# Shaping a minibinder against a Bacillus GNAT family acetyltransferase

Target acetyltransferase: MYFCECLNDSNLPSTPIHETIKLASLDDIERIMKLRSDIAEFPAANESEKMLRQAIETNTGRTYYIEKDGAIIASSSTSAENSLSAMVVGVCTHPNHRGNGYASLILQKMIQDFTNEGRTLCLFYNNPAAGRIYKRLGFKDIGMWTMYR

Starting minibinder, 77 residues: DDDYVPSSVGIVRRPDDDPNKPPYKYAFVTVRDKKTGEPLEQVFGRATFLKLEGNSLNLKIFTDGEIRSFRLKNVTQ

Structure prediction before any mutation:
């Protein structure tokens, strides 16, 4: 897997983000998990929900989302937030809403917020199409990701 | 006799073999409750030490001005 980081907002479009992007509270967890359940690439729902809840409760991760007609249709989260950086996780868009650039808009908002806070965003990816989106937004590959269990 | 244990480690390796830089840049550790398996903490930062000896992985992560030390036993890649 590739690992990349985004240090600033210099690659972002100058135009305002035209979608309403919200920050999740504990009350939004069920709707976020519903979105993730419709996407085959996500891990076991029970563990993902526990990690999402813990991140919100301990203020170590934020979840940004777009909703349409009461349903969350796109989201992206951070984990392991510290004073210098955060890991972007859980970037997804409902299959019926793909092709509208929602993930990119959410990531733009995240880059704005974390740059204003003086924090670096990091992520790992394997899908080249996703990598092109990240690089367009200003993420740069800095190494390779390996997991030990 | 801790109530929690590190359960997984993600490592960011540099793409080159620069002898003036460590071979690893970042590490990410998930720590779990030993009894329930529940994720308790995720630690991310600069990897300042990493060594795999047999099936035991030892590492140190610099994050938020501190060095955190972790040891995983019986690891697989």
């Amino acid at each position: 897997m590739y690992f990349c980081e985004c240090l600033n907002d210099s690659n972002l479009p100058s135009t305002p983000i035209h979608e309403t992007i919200k920050l999740a509270s504990l009350d939004d967890i069920e709707r976020i998990m519903k979105l993730r359940s419709d996407i085959a690439e996500f891990p076991a729902a029970n563990e993902s929900e526990k990690m999402l809840r813990q991140a919100i409760e301990t203020n170590t991760g934020r979840t940004y989302y777009i909703e349409k007609d009461g349903a969350i249709i796109a989201s992206s989260s951070t984990s392991a937030e510290n004073s210098l950086s955060a890991m972007v996780v859980g970037v997804c868009t409902h299959p019926n809403h793909r092709g509208n650039g929602y993930a990119s808009l959410i990531l733009q908002k995240m880059i704005q917020d974390f740059t204003n806070e003086g924090r670096t965003l990091c992520l790992f990816y394997n899908n080249p199409a996703a990598g092109r989106i990240y690089k367009r937004l200003g993420f740069k590959d800095i190494g390779m990701w390996t997991m030990y269990r | 006799d801790d109530d929690y244990v590190p359960s997984s480690v993600g490592i960011v390796r540099r793409p080159d073999d620069d002898p003036n830089k460590p071979p690893y840049k970042y590490a990410f550790v998930t720590v779990r409750d030993k009894k329930t398996g529940e994720p308790l903490e995720q630690v991310f930062g600069r990897a300042t030490f990493l060594k795999l000896e047999g099936n035991s992985l030892n590492l140190k992560i610099f994050t938020d001005g501190e060095i955190r030390s972790f040891r995983l036993k019986n690891v697989t890649q």

The binder's first strand pairs with the target strand running through M144, T146 and Y148. Other binder residues cover the target's sheet around F3, M87 and W145, its loop at N82 and S83, and its helix from E47 to Q54.

Every structure and outcome here reflects a computational prediction, not a laboratory measurement. Each design adds one mutation to the parent sequence, the best so far, and is compared with it.

## The sheet face and its borders

Binder F44 rests against target F3, M87 and C122, with a backbone hydrogen bond to N82. What follows from F to W at position 44?

Predicted binding is about the same, so F44 stays. Tryptophan keeps those contacts, reaches target A80 and hydrogen bonds to S85. The cost of fitting a larger ring may offset these additions.

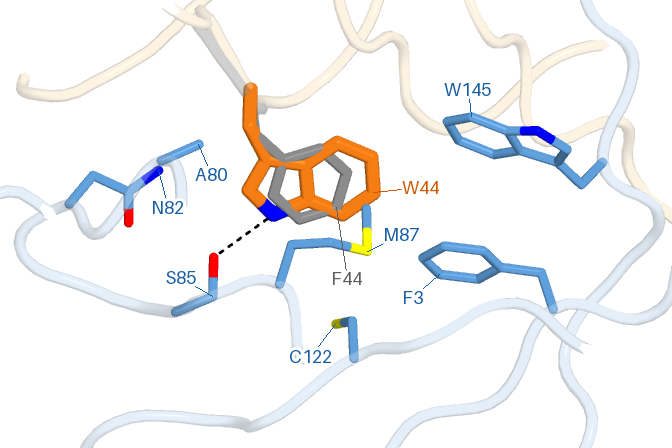
F to W at position 44, with the old side chain gray, the new one orange, and target residues, including F3, S85 and M87, blue. The close-ups each come from a single predicted structure, whose polar contacts are dashed; some don't hold up in repeat predictions, and the text doesn't count them.

Binder R13 pairs with the backbone of target M144 and hydrogen bonds to Y148. How does R to K at position 13 fare?

The mutation is predicted to leave binding much as it is, and is set aside. Lysine preserves the backbone pairing but loses the bond to target Y148, suggesting that this bond contributes little.

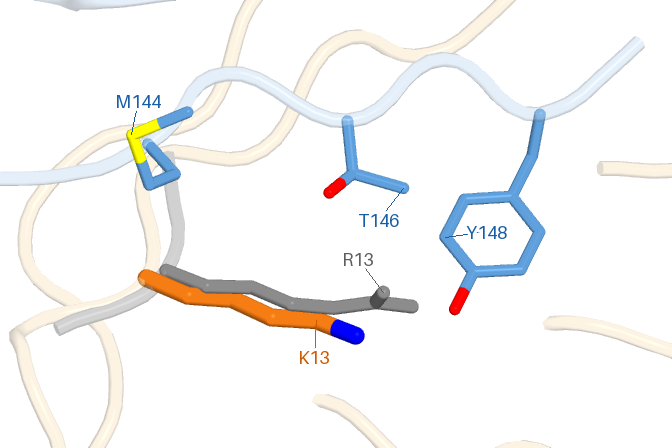
R to K at position 13, beside target M144, T146 and Y148.

In the binder's third strand, Q42 lies against M51 of the target helix. What does Q to L at position 42 do?

Modelled binding holds steady, and the parent sequence keeps Q42. Leucine also meets target M51, so this contact apparently accepts either a polar or a nonpolar neutral side chain.

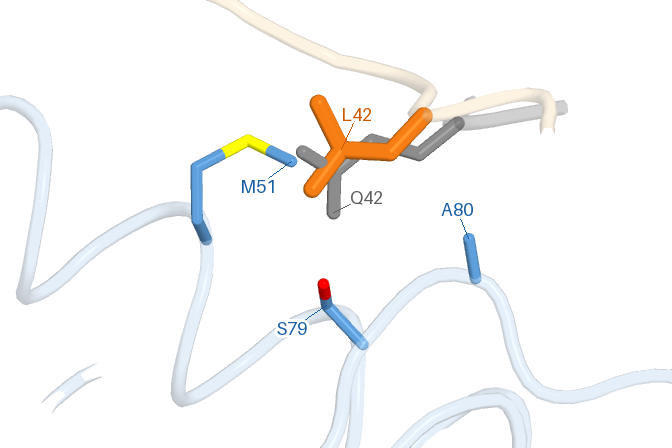
Q to L at position 42, near target M51, S79 and A80.

Farther along that strand, binder L52 only grazes target Y148. What is the effect of L to A at position 52?

No real change in binding is predicted, and L52 remains. Alanine has no lasting target contact, and binder R13 and Q77 lose their contacts with target Y148. These interactions seem dispensable.

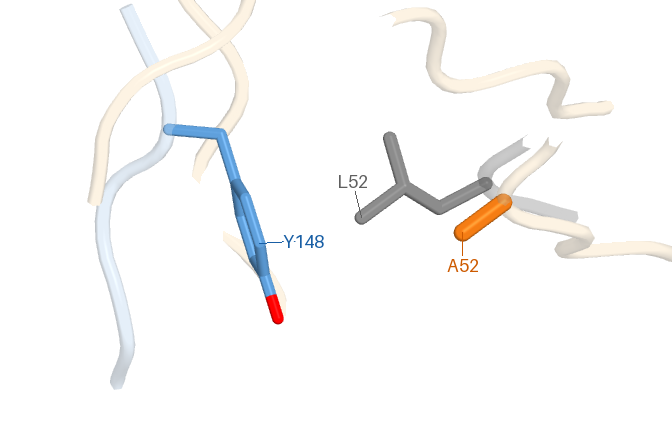
L to A at position 52, next to target Y148.

From a binder loop, E38 leans on target K50. What happens with E to R at position 38?

Predicted binding stays level, so the mutation is not kept. Arginine makes no steady target contact, as might be expected beside another positive charge. The original contact with target K50 probably matters little.

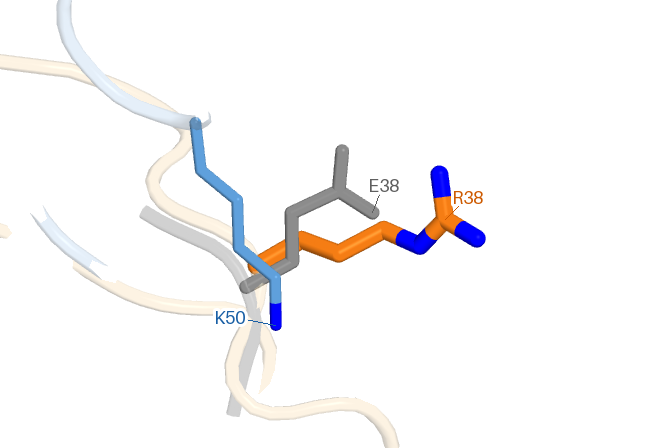
E to R at position 38, with target K50.

## The paired strand, loop and helix

Binder S8, in the first strand, brushes target M147, Y148 and R149. How does S to P at position 8 affect the design?

It is predicted to strengthen binding, and P8 enters the parent sequence. Proline settles against target M147 and R149, although binder R13 loses its bond to target Y148. The ring may help both by supplying nonpolar surface and by restraining the backbone beside the strand pairing.

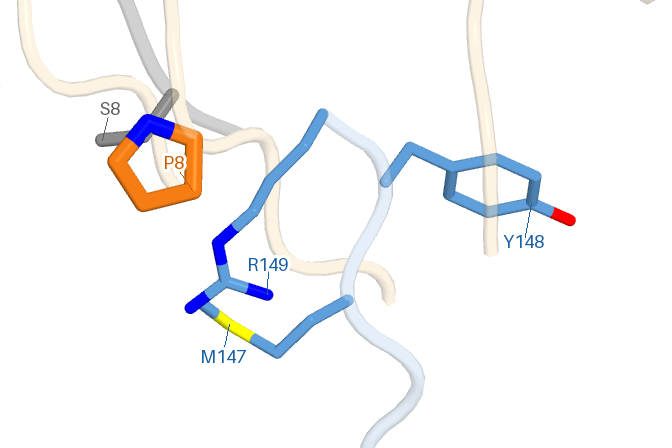
S to P at position 8, alongside target M147, Y148 and R149.

In the binder's fourth strand, T63 hydrogen bonds to target N82. What comes of T to V at position 63?

Binding is predicted to be essentially unchanged, and T63 stays. Valine, similar in shape but lacking a hydroxyl, simply rests on target N82. Binder R13 regains its bond to target Y148, while binder K25 and Y26 lose their polar links to target E5, and Y26 leaves target F3. These shifts may be minor or may cancel.

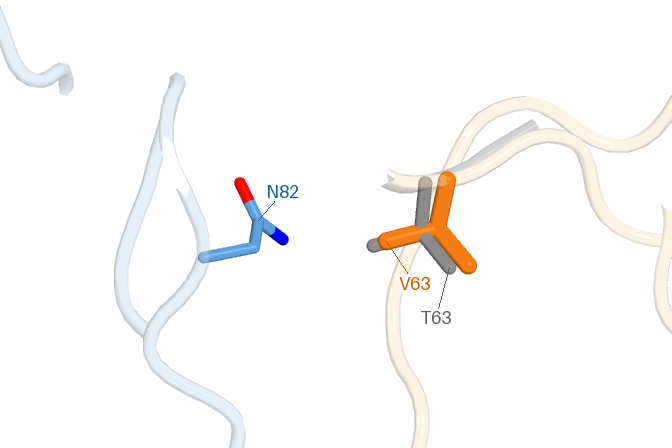
T to V at position 63, beside target N82.

Binder L40, in the third strand, hydrogen bonds through its backbone to target Q54. What does L to T at position 40 bring?

Expected binding is comparable, so L40 is retained. The bond survives, plausibly because it needs no particular side chain. Again binder R13 recovers its bond to target Y148, while binder K25 and Y26 lose their polar links to target E5.

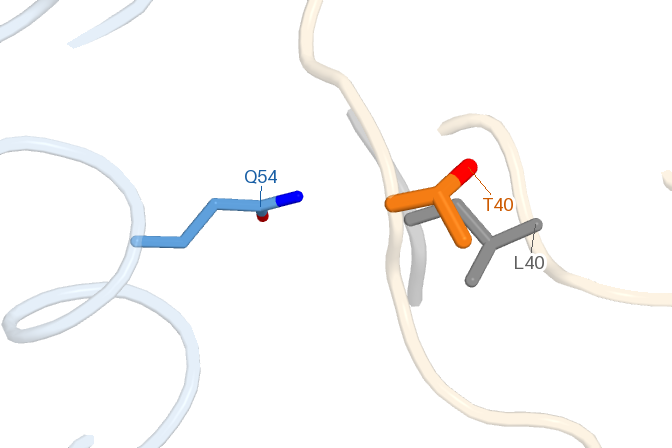
L to T at position 40, near target Q54.

## The sheet face and the target's C-terminal end

Binder F44 still sits on target F3, M87 and C122, its backbone bonded to N82. What about F to L at position 44?

This mutation is predicted to boost binding and is carried forward. Leucine gives up target F3, keeps the other contacts and adds S85 and A86. Binder Y26 also gains packing against target E5 and C122. Since tryptophan brings no gain, a smaller, branched side chain may fit this spot better and let its neighbor settle.

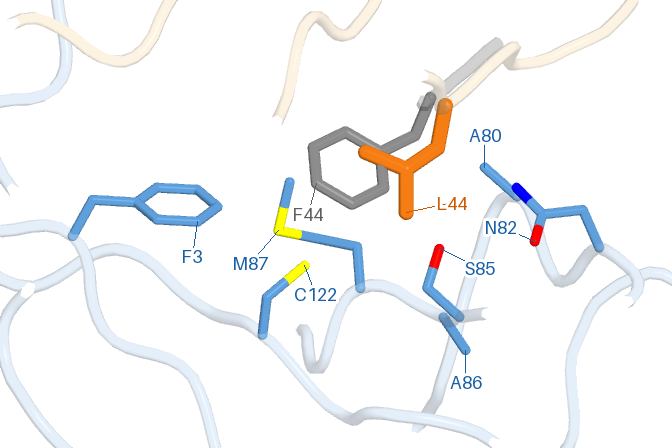
F to L at position 44, among target F3, N82, S85, A86, M87 and C122.

In the binder's fifth strand, L72 nestles against target Y148 and R149. Where does L to K at position 72 lead?

The change is predicted to weaken binding greatly, so L72 stays. Lysine touches target R149 but loses Y148. Binder K25 picks up target I142, and binder Y26 loses its packing against target E5. A likely cause is the replacement of nonpolar cover for the target tyrosine with a positive charge near an arginine.

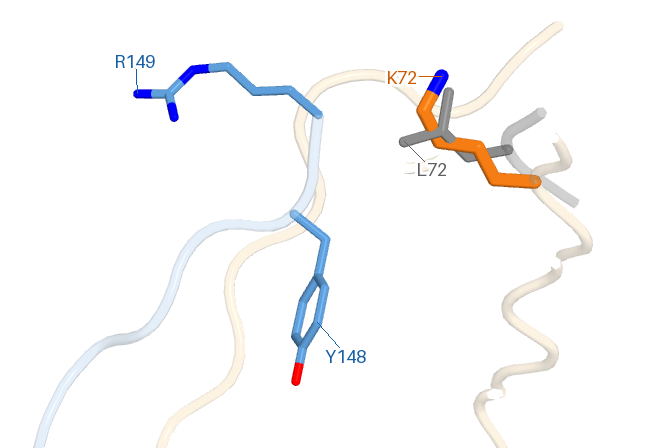
L to K at position 72, with target Y148 and R149.

Binder Y26, in the second strand, contacts target F3, E5, C122 and I142 and hydrogen bonds to E5. How does Y to F at position 26 turn out?

It is predicted to diminish binding and is dropped. Phenylalanine retains only target F3 and I142, and a new bond from binder Q42 to target S79 does not compensate. The tyrosine hydroxyl probably anchors the ring by bonding to the target carboxylate.

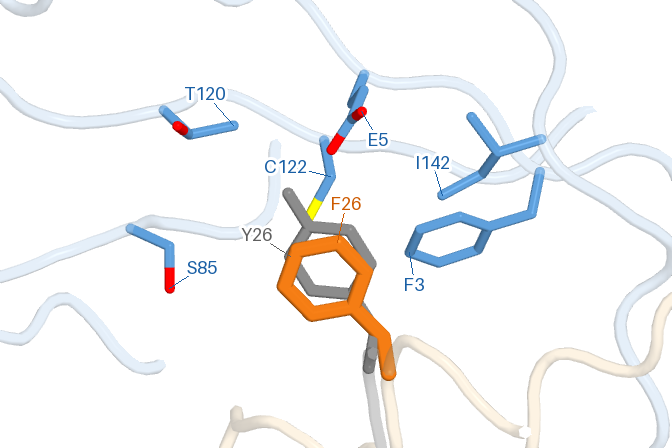
Y to F at position 26, amid target F3, E5, C122 and I142.

Binder V9 pairs backbone to backbone with target Y148. What results from V to T at position 9?

Threonine is predicted to weaken binding sharply, and the parent sequence keeps V9. The backbone bond persists, but binder P8 loses target R149, and binder L72 loses both target Y148 and R149. Exchanging a methyl for a hydroxyl may unsettle the nonpolar packing that positions these neighbors.

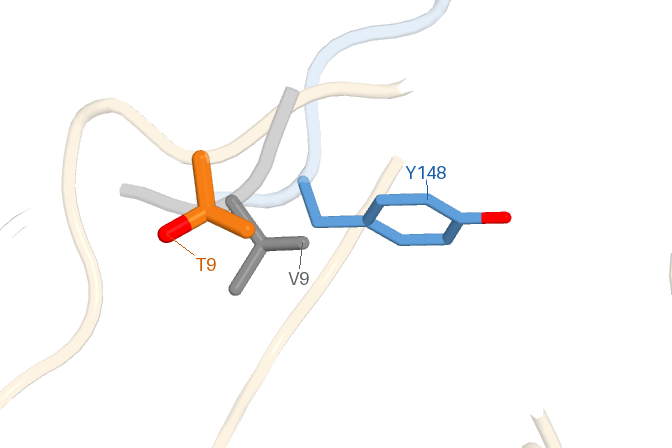
V to T at position 9, opposite target Y148.

## Around target S79 and along the paired strand

In the binder's second strand, F28 lies over target A80, M87 and W145. What does F to K at position 28 do?

Lysine is predicted to strengthen binding and joins the parent sequence. It loses target A80, still lies along M87 and W145, and hydrogen bonds to S79. Its carbon chain plausibly replaces much of the ring's packing while its amino group finds a polar partner.

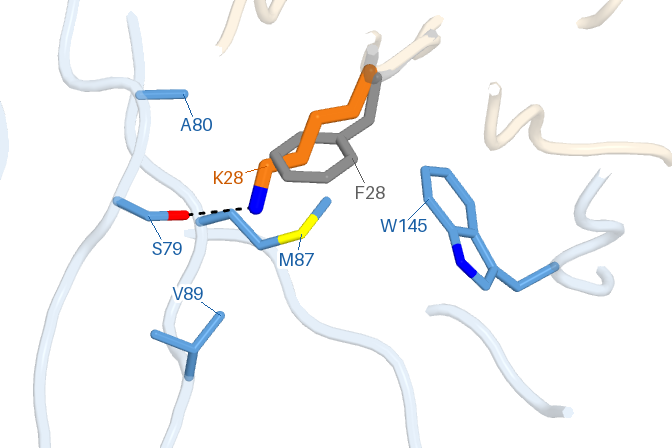
F to K at position 28, near target S79, A80, M87 and W145.

Binder Q42 continues to rest on target M51. How does the design respond to Q to K at position 42?

The mutation is predicted to diminish binding severely and is discarded. No reliable bound arrangement emerges, so contacts cannot explain the result. Since leucine is tolerated in an earlier parent sequence, charge may be the problem, perhaps through repulsion from binder K28.

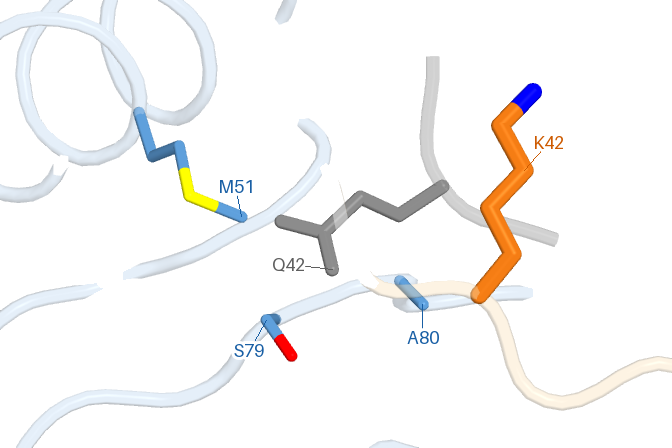
Q to K at position 42, overlaid on the parent sequence's pose beside target M51, S79 and A80.

Binder P8 sits against target M147 and R149. What follows from P to M at position 8?

Methionine is predicted to weaken binding, so P8 remains. It touches the same target residues, but binder P39 loses a backbone hydrogen bond to target Q54. With both serine and methionine trailing proline, backbone restraint may matter beyond contact alone.

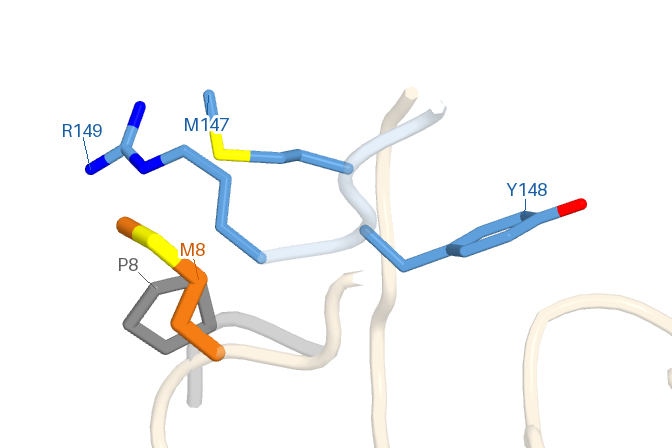
P to M at position 8, alongside target M147, Y148 and R149.

Binder I11 pairs with the backbone of target T146 and presses against Y148. What is the effect of I to L at position 11?

This change is predicted to diminish binding greatly, and I11 is kept. The binder cannot be placed with confidence, leaving no contacts to interpret. Isoleucine branches close to the backbone, which favors strands, and leucine may fail to reproduce that shape.

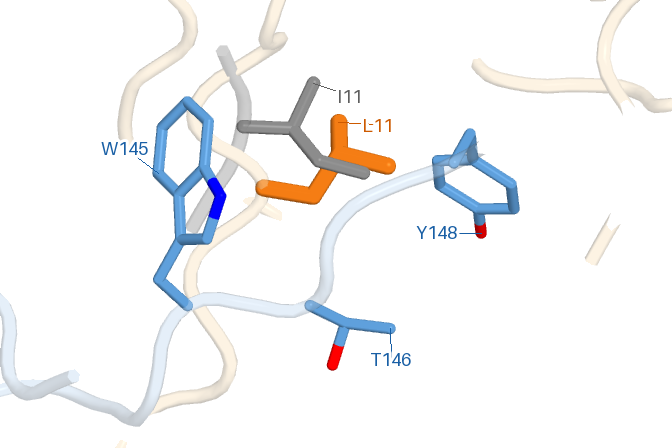
I to L at position 11, beside target W145, T146 and Y148.

## The whole interface

The best design overall: DDDYVPSPVGIVRRPDDDPNKPPYKYAKVTVRDKKTGEPLEQVLGRATFLKLEGNSLNLKIFTDGEIRSFRLKNVTQ

It combines S to P at position 8, F to K at position 28 and F to L at position 44. Together they are predicted to strengthen binding greatly over the start, and the modelled interface is confident.

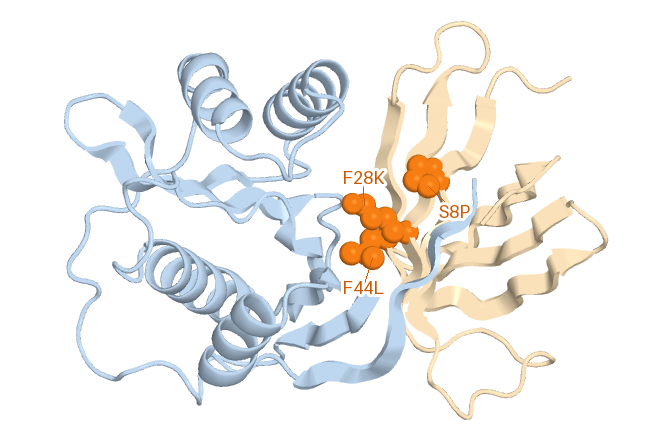
The final complex, with the target pale blue, the binder pale orange and side chains that differ from the start as orange spheres.

The predictions favor a binder strand whose V9, I11 and R13 pair with target Y148, T146 and M144, supported by rigid P8 and nonpolar L72 near target R149. Over the target's sheet, they favor compact leucine at binder position 44, tyrosine at 26 to bond with target E5, and lysine at 28 to lie along target M87 and W145 and reach S79. A neutral residue at binder position 42 suits target M51.

In the binder, the predictions argue against lysine at 42 or 72, methionine in place of P8, and three seemingly mild substitutions: threonine at 9, leucine at 11 and phenylalanine at 26. They are largely indifferent to the mutations tried at 13, 38, 40, 52 and 63.